The target was the conjugal transfer protein TraF from Enterobacteriaceae.

Target sequence: PPTGAASSPSKEEKVDLNSKWLKENMPRLLTQAMDNPTAENLSRYYTAQRLMLDISTRFSDKSKDYFLKNPMMSEKRRQPVEKVALDAHRTVVEKNQQTVMKDIFTKSGLFFFFQSTCQFCHEESQIVQFMQNYYSVDILPISMDGRPLHNGLFQDFNIPNAQIIDQFKIREVPTIFLVSKDGTSAQRISEGMISADELKNTIILAAKGMNLIDDAS

Starting minibinder, 67 residues: MLSEEEARKIALSAIEELEEEGVIKSEEDRELALRIFRRNLDLFRKFPEEEFIKSFAWRVSVTINMR

Structure prediction before any mutation:
């Protein structure tokens, strides 16, 4: 278990009770959400996850300030035990997500619909390129106006035929679909701009619904 | 990781299979498949051979279907 104090909140009994509470309760919240995925249980788990990320961010920011004022401590690379435990947990979660995403993309690819005149498409294309590089995902770029993006990304695009336009019912760009490589299913992931984190989470959820991965993932 | 020459041989073999299956029906289709290979070589080299073949065939088939 964490140390008896779990946190080392600068030796003051301040408002950092959330890190101790999260360590003690995160497994229960996750189990409840996995066993009974009601909106309420999902909300409780994801709210706790957000709080853990916020605590980690605040600690990181304060640590940077501390080392700016205390350069000698930076040279020894000291870290509180709680920070090391939080960093290890975050690393395991990120590695598990990368593994899940790579598994999804052996069985599926993404259709990325854009138009050359769409500013949000230019921004989203950078996120989609990041996904391609990080997860080795198959991206099929599709230009609704037959013209390339001005930022040089996805220049090997496709132009959809009438069947694709009718099948996918594209109403706005950018739009992203997760498409199974066996041709049996496709799921709209987003309409409009979506962040990398939201895109990643939505892909995992869609893949479960398309039976590309186990629910336990 | 596959060498460029190994990847090219795999892609050419996959193209022959797609021709036999009727997915690639013309020299224009074949040239498109070769272009897809060249433009995505770095991505394909990250895959094990079986996954490379599946990914390449999928991209070629979908791209031809859109034309």
């Amino acid at each position: 278990p964490p140390t008896g104090a779990a946190s080392s909140p600068s030796k003051e009994e301040k408002v950092d009770l959330n890190s101790k509470w999260l360590k003690e309760n995160m497994p229960r919240l996750l189990t409840q959400a996995m066993d009974n995925p009601t909106a309420e249980n999902l909300s409780r788990y994801y709210t706790a996850q957000r709080l853990m990320l916020d605590i980690s961010t605040r600690f990181s920011d304060k640590s940077k300030d501390y080392f700016l004022k205390n350069p000698m401590m930076s040279e020894k690379r000291r870290q509180p035990v709680e920070k090391v435990a939080l960093d290890a947990h975050r690393t395991v979660v990120e590695k598990n997500q990368q593994t899940v995403m790579k598994d999804i993309f052996t069985k599926s690819g993404l259709f990325f619909f854009f138009q050359s005149t769409c500013q949000f498409c230019h921004e989203e294309s950078q996120i989609v390129q990041f996904m391609q590089n990080y997860y080795s995902v198959d991206i099929l770029p599709i230009s609704m106006d037959g013209r390339p993006l001005h930022n040089g990304l996805f220049q090997d695009f496709n132009i959809p035929n009438a069947q694709i336009i009718d099948q996918f019912k594209i109403r706005e760009v950018p739009t992203i679909f997760l498409v199974s490589k066996d041709g049996t299913s496709a799921q709209r992931i987003s309409e409009g701009m979506i962040s990398a984190d939201e895109l990643k989470n939505t892909i995992i959820l869609a893949a479960k619904g398309m039976n590309l991965i186990d629910d336990a993932s | 990781m596959l060498s460029e020459e190994e990847a090219r041989k795999i892609a050419l073999s996959a193209i022959e299979e797609l021709e036999e299956e009727g997915v690639i029906k013309s020299e224009e289709d074949r040239e498109l498949a070769l272009r897809i290979f060249r433009r995505n070589l770095d991505l394909f080299r990250k895959f094990p051979e079986e996954e490379f073949i599946k990914s390449f065939a999928w991209r070629v088939s979908v791209t031809i279907n859109m034309r």

Every structure and outcome described here came from computational prediction, and none was measured in an experiment.

## Mutant 1: V62D

The first replacement put aspartate in place of Val62, which lay in helix 3 of the binder against the target's strand residues Phe111 and Leu140. The modelled interaction became far weaker, and the starting design remained the incumbent, the best so far. The mutant could not be placed reliably on TraF, probably because burying a charge against two hydrophobic side chains is costly.

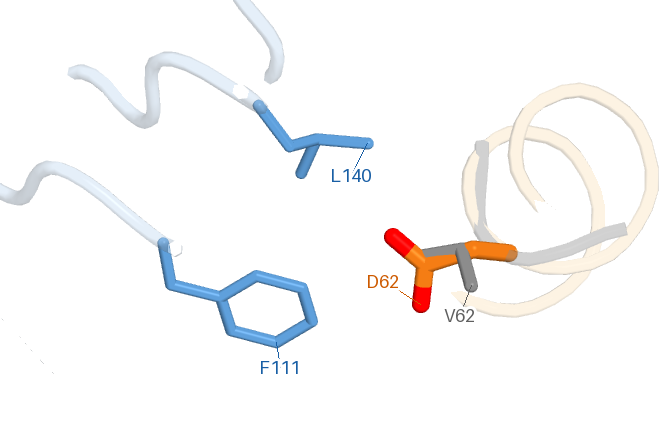
V62D laid onto the starting pose beside target Phe111 and Leu140, with the old side chain gray, the new one orange and target residues blue. The close-ups each come from a single predicted structure, whose polar contacts are dashed; a bond that most other predictions lack is treated as absent in the text.

## Mutant 2: S55R + T63S

Two helix 3 residues changed together: Ser55, which hydrogen-bonded to target Asp138, and Thr63, which only grazed target Leu140 and Asn158. The pair outperformed the starting design in silico by a wide margin and became the incumbent. Arg55 lay against Asp138 in a salt bridge and bonded to the backbone of target Ser136, despite the nearby positive charge of target Lys181. Ser63 hydrogen-bonded to Asn158 and, among other shifts, binder Asn40 gained a bond to target Asp156. The richer polar network plausibly explained the gain, though neither replacement was isolated.

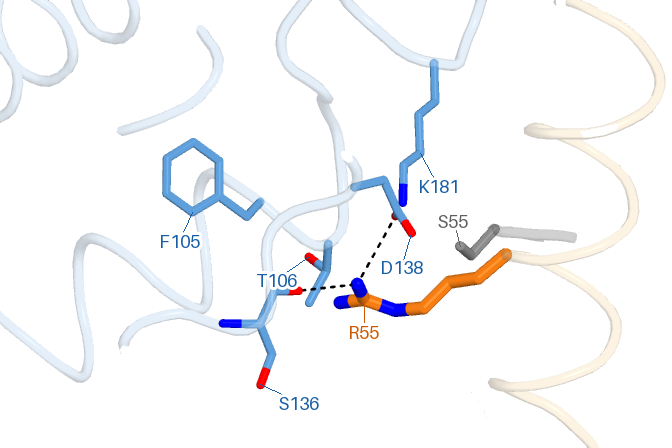
S55R with target Ser136, Asp138 and Lys181.

## Mutant 3: V62A + R67S

Val62, resting on target Phe111 and Leu140, was trimmed to alanine, while the terminal Arg67, whose backbone bonded to target Asn161, became serine. By the model, this mutant was less likely to bind, and it was set aside. Ser67 kept the backbone bond and added one to target Asn158, but Ala62 scarcely reached Leu140. Lost hydrophobic packing may have outweighed the new polar contacts.

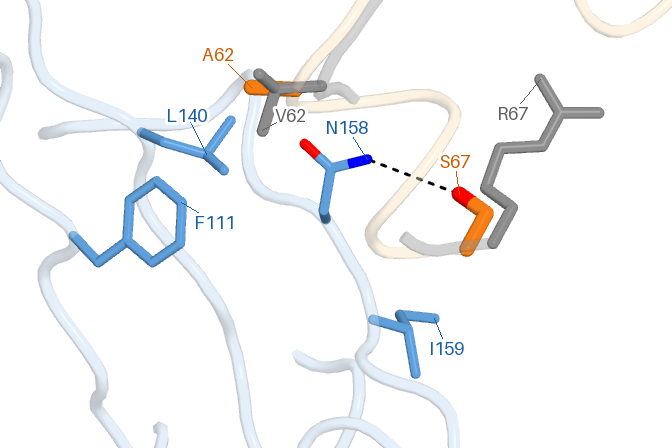
V62A + R67S near target Phe111, Leu140 and Asn158.

## Mutant 4: F47A + R55N

Alanine replaced the loop residue Phe47, which leaned on target Ser136, and asparagine replaced Arg55, the salt-bridge partner of target Asp138. The combination fell far below the incumbent in silico and yielded no dependable complex. Losing the aromatic ring, the long cationic side chain or both could have been responsible.

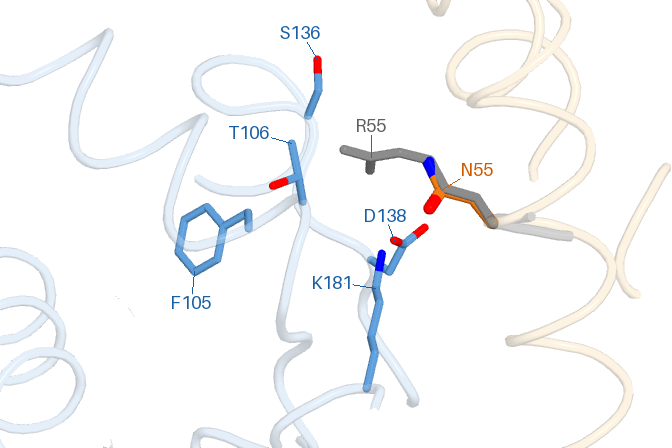
R55N laid onto the incumbent's pose, near target Ser136, Asp138 and Lys181.

## Mutant 5: R55K

Lysine preserved the charge of Arg55, which engaged both Asp138 and the Ser136 backbone on the target. The replacement was expected to hurt severely and was not kept. No binding arrangement was predicted with confidence, suggesting that in this sequence a positive charge alone could not stand in for arginine's branched, hydrogen-bonding tip.

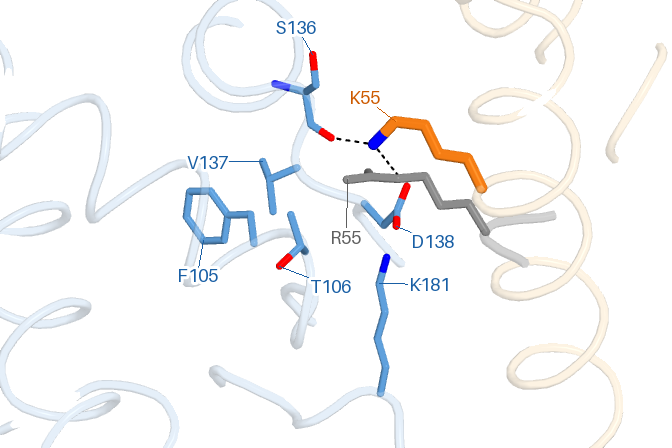
R55K among target Ser136, Val137, Asp138 and Lys181.

## Mutant 6: K46R

In helix 2, Lys46 donated a hydrogen bond to the backbone of target Asn133. With arginine there, the modelled interaction grew stronger, and the mutant became the incumbent. Arg46 retained that bond, settled against Asn133 and also bonded to target Ser136. Its additional donor groups probably let it span the target helix and the adjoining loop in this setting.

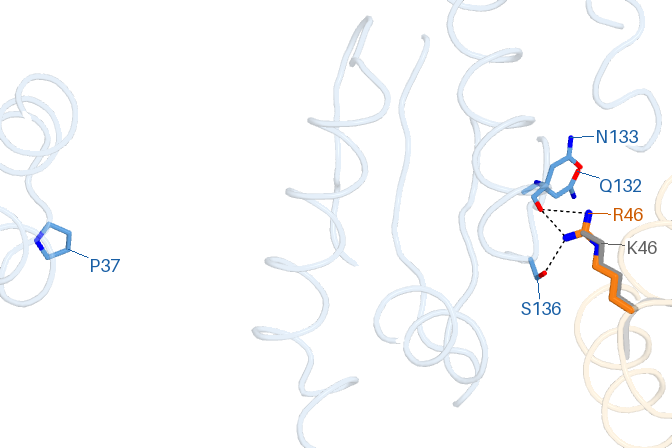
K46R beside target Gln132, Asn133 and Ser136.

## Mutant 7: R59Y + N65H

Tyrosine replaced Arg59, which bonded to the backbone of target Ile139 and paired with target Asp156; histidine replaced Asn65, whose backbone bonded to target Asn161. The mutant underperformed in silico, leaving the incumbent in place. Both backbone bonds survived, and Tyr59 lay against Ile139 and target Leu140. Asp156, however, lost its salt bridge and its bond from binder Asn40, a loss that the added packing apparently did not repay.

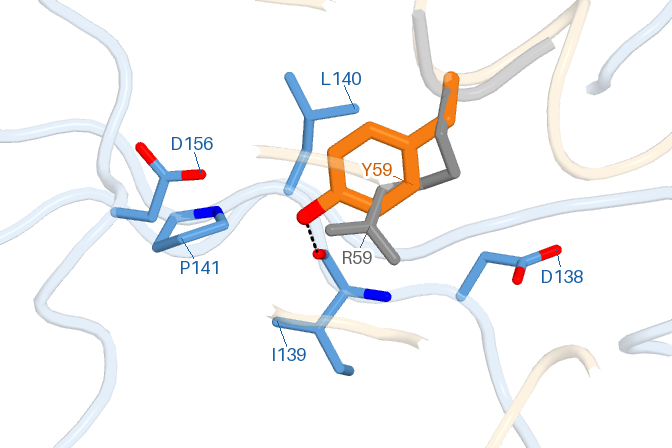
R59Y with target Ile139, Leu140 and Asp156.

## Mutant 8: F47K

Phe47, in contact with target Ser136, was next changed on its own, to lysine. Binding became far less likely by the model, which found no convincing placement, and the mutant was dropped. One contact with a serine hardly explained so large an effect; the ring may also have steadied the loop between binder helices 2 and 3.

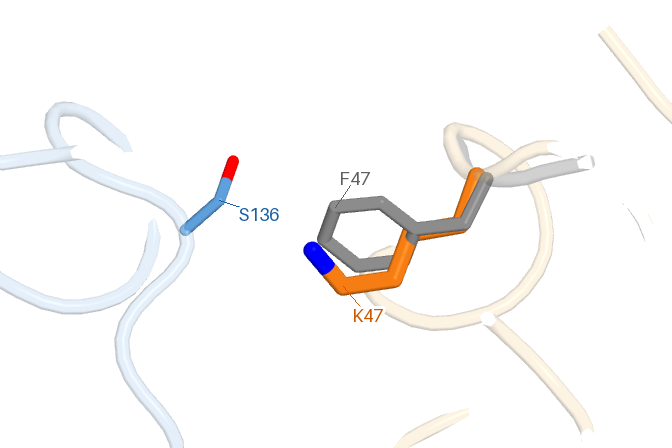
F47K laid onto the incumbent's pose, next to target Ser136.

## Mutant 9: S63Y

Ser63, hydrogen-bonded to target Asn158, was exchanged for tyrosine. The modelled interaction weakened sharply, so the incumbent stood. No trustworthy complex emerged, perhaps because a position that had accommodated serine and threonine lacked room for an aromatic ring.

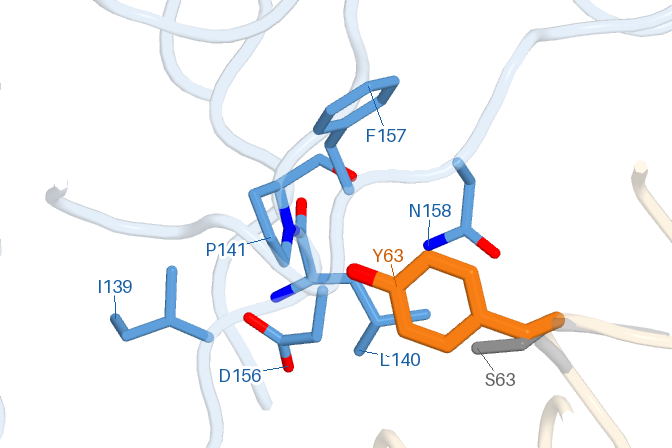
S63Y laid onto the incumbent's pose, near target Leu140, Pro141 and Asn158.

## Mutant 10: R55K + M66L

Lysine again replaced Arg55, the partner of target Ser136 and Asp138. Alongside it, leucine replaced Met66, which nestled among target Phe111, Ile142, Asn158, Pro160 and Ile164. Predicted binding was essentially unchanged, and the incumbent was retained. Lys55 reproduced arginine's salt bridge and backbone bond, while Leu66 covered Phe111, Leu140, Ile142 and Ile164 on the target, although binder Arg46 lost its hydrogen bonds. The contrast with mutant 5 implied that tolerance of lysine depended on context, here Arg46, Leu66 or both; the contacts did not show why.

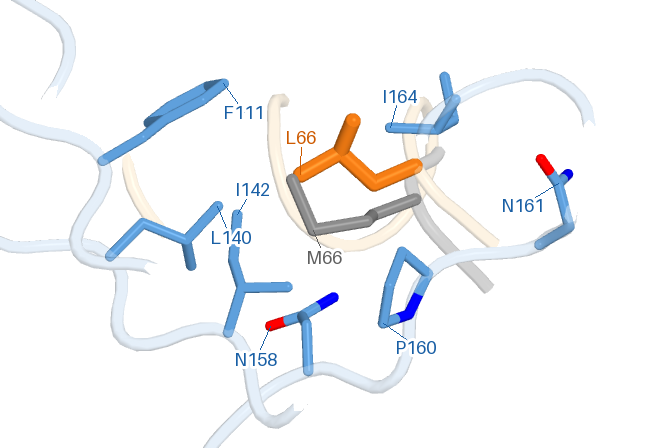
M66L among target Phe111, Leu140, Ile142 and Ile164.

## Mutant 11: R35M + L43F

Both replacements fell in helix 2, where Arg35 had no persistent target contact and Leu43 touched target Ser136. Together they were expected to help, and both were carried forward. Met35 reached target Asp156, while Phe43 spread across target Gln132, Ser136, Val137 and Asp138. Broader surface coverage was the likely benefit, but the credit could not be divided between them.

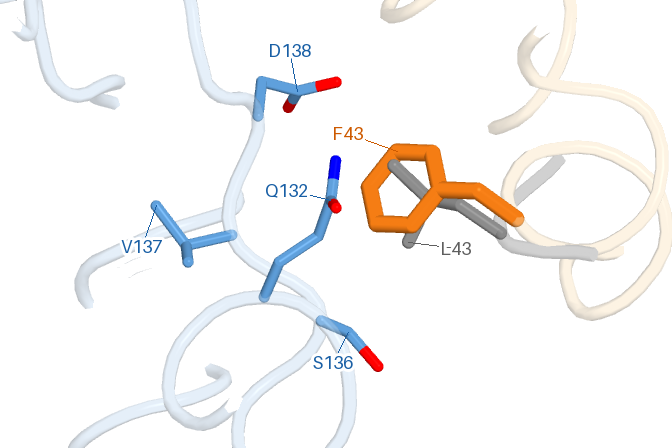
L43F with target Gln132, Ser136, Val137 and Asp138.

## Mutant 12: F44L + R59V

Phe44, which merely brushed target Asp138, became leucine, and Arg59, linked to target Ile139 and Asp156, became valine. This mutant underperformed the new incumbent in silico and was discarded. The binder adopted a different pose, with Val59 against target Leu140 and Leu44 making no lasting contact. Valine's inability to form arginine's polar bonds was a plausible cause, though the shift and the second replacement clouded the interpretation.

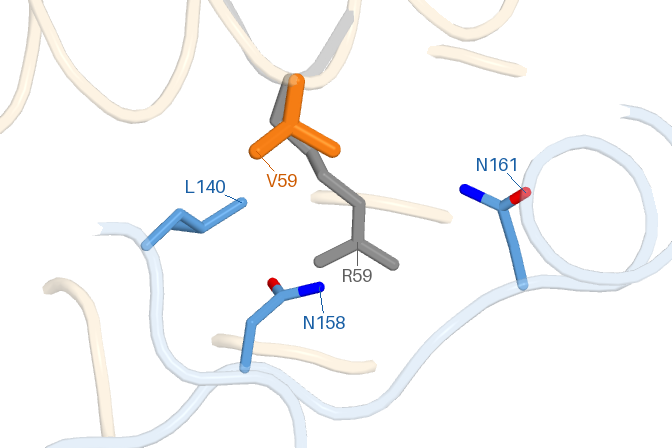
R59V near target Leu140, Asn158 and Asn161, with the old binder laid onto the new pose.

## Mutant 13: R55S + M66L

Arg55, paired with target Asp138, reverted to serine, while Met66, on the target's hydrophobic patch around Phe111 and Ile142, became leucine. The result was a weaker modelled interaction, and neither replacement was kept. Ser55 offered only a hydrogen bond to Asp138, Leu66 covered less of the patch, and binder Arg59 lost its salt bridge to target Asp156. Reduced charge pairing or thinner packing could each have contributed.

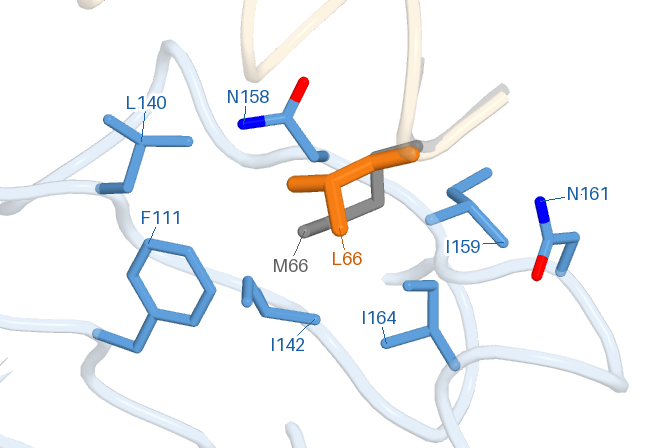
M66L near target Phe111, Ile142, Asn158 and Ile164.

## Mutant 14: R39W + F47S

Tryptophan replaced Arg39 of helix 2, which lay along target Gln155 and Asp156, and serine replaced Phe47 beside target Ser136. The model rated the mutant much less likely to bind, and the incumbent stayed. There was no reliable complex to inspect. Removal of Phe47 fitted the earlier results at that position, although the bulky tryptophan may have carried its own penalty.

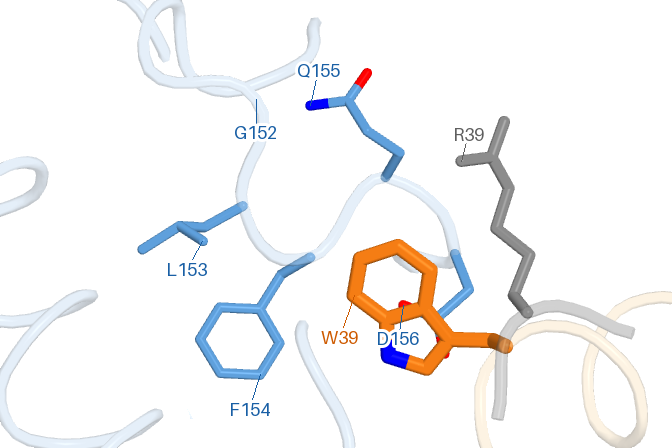
R39W laid onto the incumbent's pose, beside target Phe154, Gln155 and Asp156.

## Mutant 15: R46K

Arg46, hydrogen-bonded to target Ser136 and the backbone of target Asn133, was returned to lysine. The reversion performed about as well in silico as the incumbent, which was kept. Lys46 only skimmed target Gln132, Asn133 and Ser136, so the contacts did not explain the tie. Possibly arginine mattered less than in mutant 6 now that binder Phe43 covered the same region.

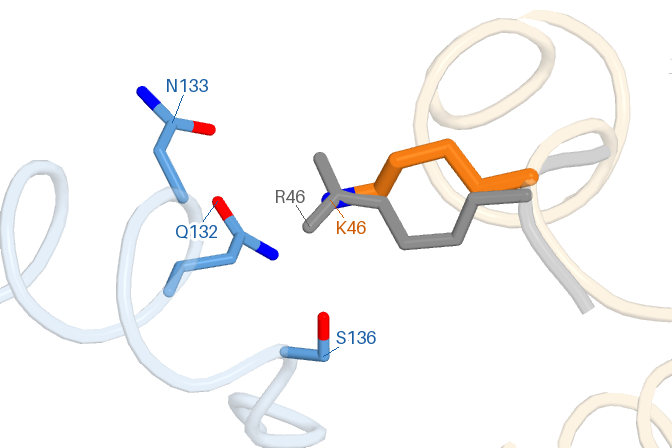
R46K beside target Gln132, Asn133 and Ser136.

## Mutant 16: M66L

Leucine was now tested alone in place of Met66, which touched target Phe111, Leu140, Ile142, Asn158, Pro160 and Ile164. The modelled interaction held roughly steady, and methionine was retained. Leu66 still met Ile142, Asn158 and Ile164 and kept the backbone bonds to target Asn161, which apparently sufficed. Because mutant 13 was made from the same incumbent, this pointed to R55S as the likelier source of that decline.

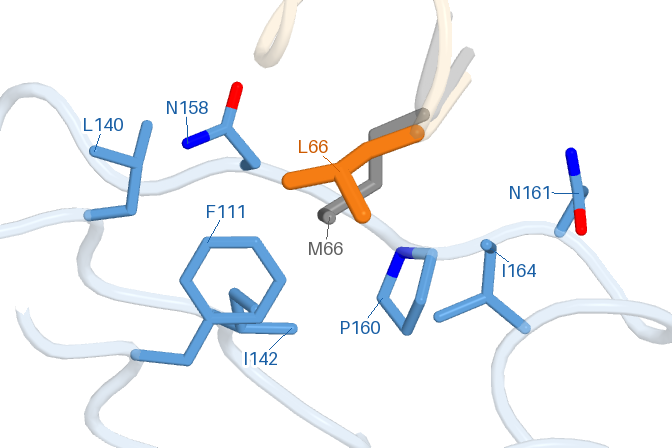
M66L with target Ile142, Asn158, Asn161 and Ile164.

## Mutant 17: R59A + N65E

Alanine replaced Arg59, the partner of target Ile139 and Asp156, and glutamate replaced Asn65, whose backbone bonded to target Asn161. These replacements were expected to hurt greatly and were not adopted. The binder's position became uncertain. Removing a positive charge and adding a negative one probably suited this aspartate-bearing surface poorly, though the two effects were not separated.

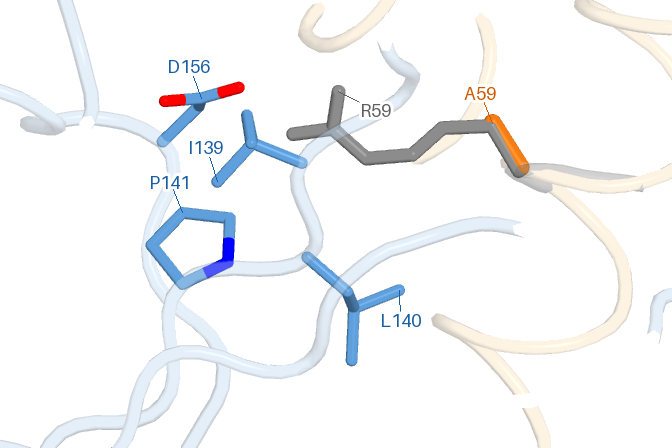
R59A laid onto the incumbent's pose, near target Ile139, Leu140 and Asp156.

## Mutant 18: V62Y

Val62, seated on target Phe111 and Leu140, was enlarged to tyrosine. By the model, binding was about as likely as before, and valine stayed. Tyr62 rested on the same residues, while binder Arg67 lost its backbone bond to target Asn161. The position seemed to need enough nonpolar surface to reach both, with no reward for extra bulk.

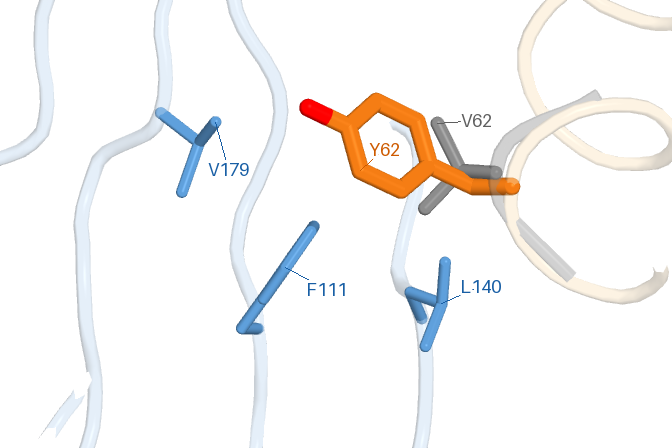
V62Y beside target Phe111, Leu140 and Val179.

## The final design and the preferences of TraF

The best design overall was mutant 11, which carried R35M + L43F + K46R + S55R + T63S and far outperformed the start in silico.

Final sequence: MLSEEEARKIALSAIEELEEEGVIKSEEDRELALMIFRRNLDFFRRFPEEEFIKRFAWRVSVSINMR

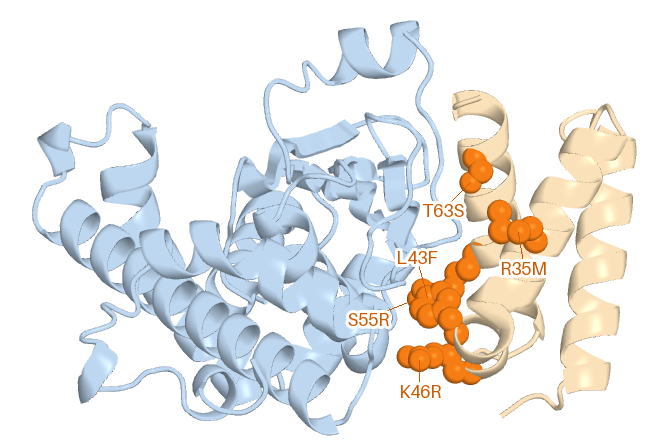
The final complex, with TraF pale blue, the binder pale orange and side chains that differ from the start as orange spheres.

The predictions favored a binder whose helix 3 covered the hydrophobic patch formed by target Phe111, Leu140, Ile142 and Ile164. Valine or tyrosine served at binder position 62, and methionine or leucine at 66. Binder Trp58 also lay against this patch but was never varied.

Around that core, the model preferred arginine at binder positions 55 and 59, each pairing with a target aspartate, Asp138 and Asp156 respectively, while bonding to the target backbone. Lysine at 55 was tolerated in only one of two contexts, and the evidence for Arg59 came entirely from double mutants. A small polar residue suited binder position 63, facing target Asn158. Near target Ser136, the favored binder kept Phe47 and carried Phe43, introduced together with Met35, whereas the advantage of Arg46 depended on the surrounding sequence.

The predictions argued against a negative charge at binder position 62, a bulky ring at 63 and the loss of Phe47. Less directly, through paired replacements, they also disfavored shrinking Val62 or putting an uncharged side chain at 55 or 59.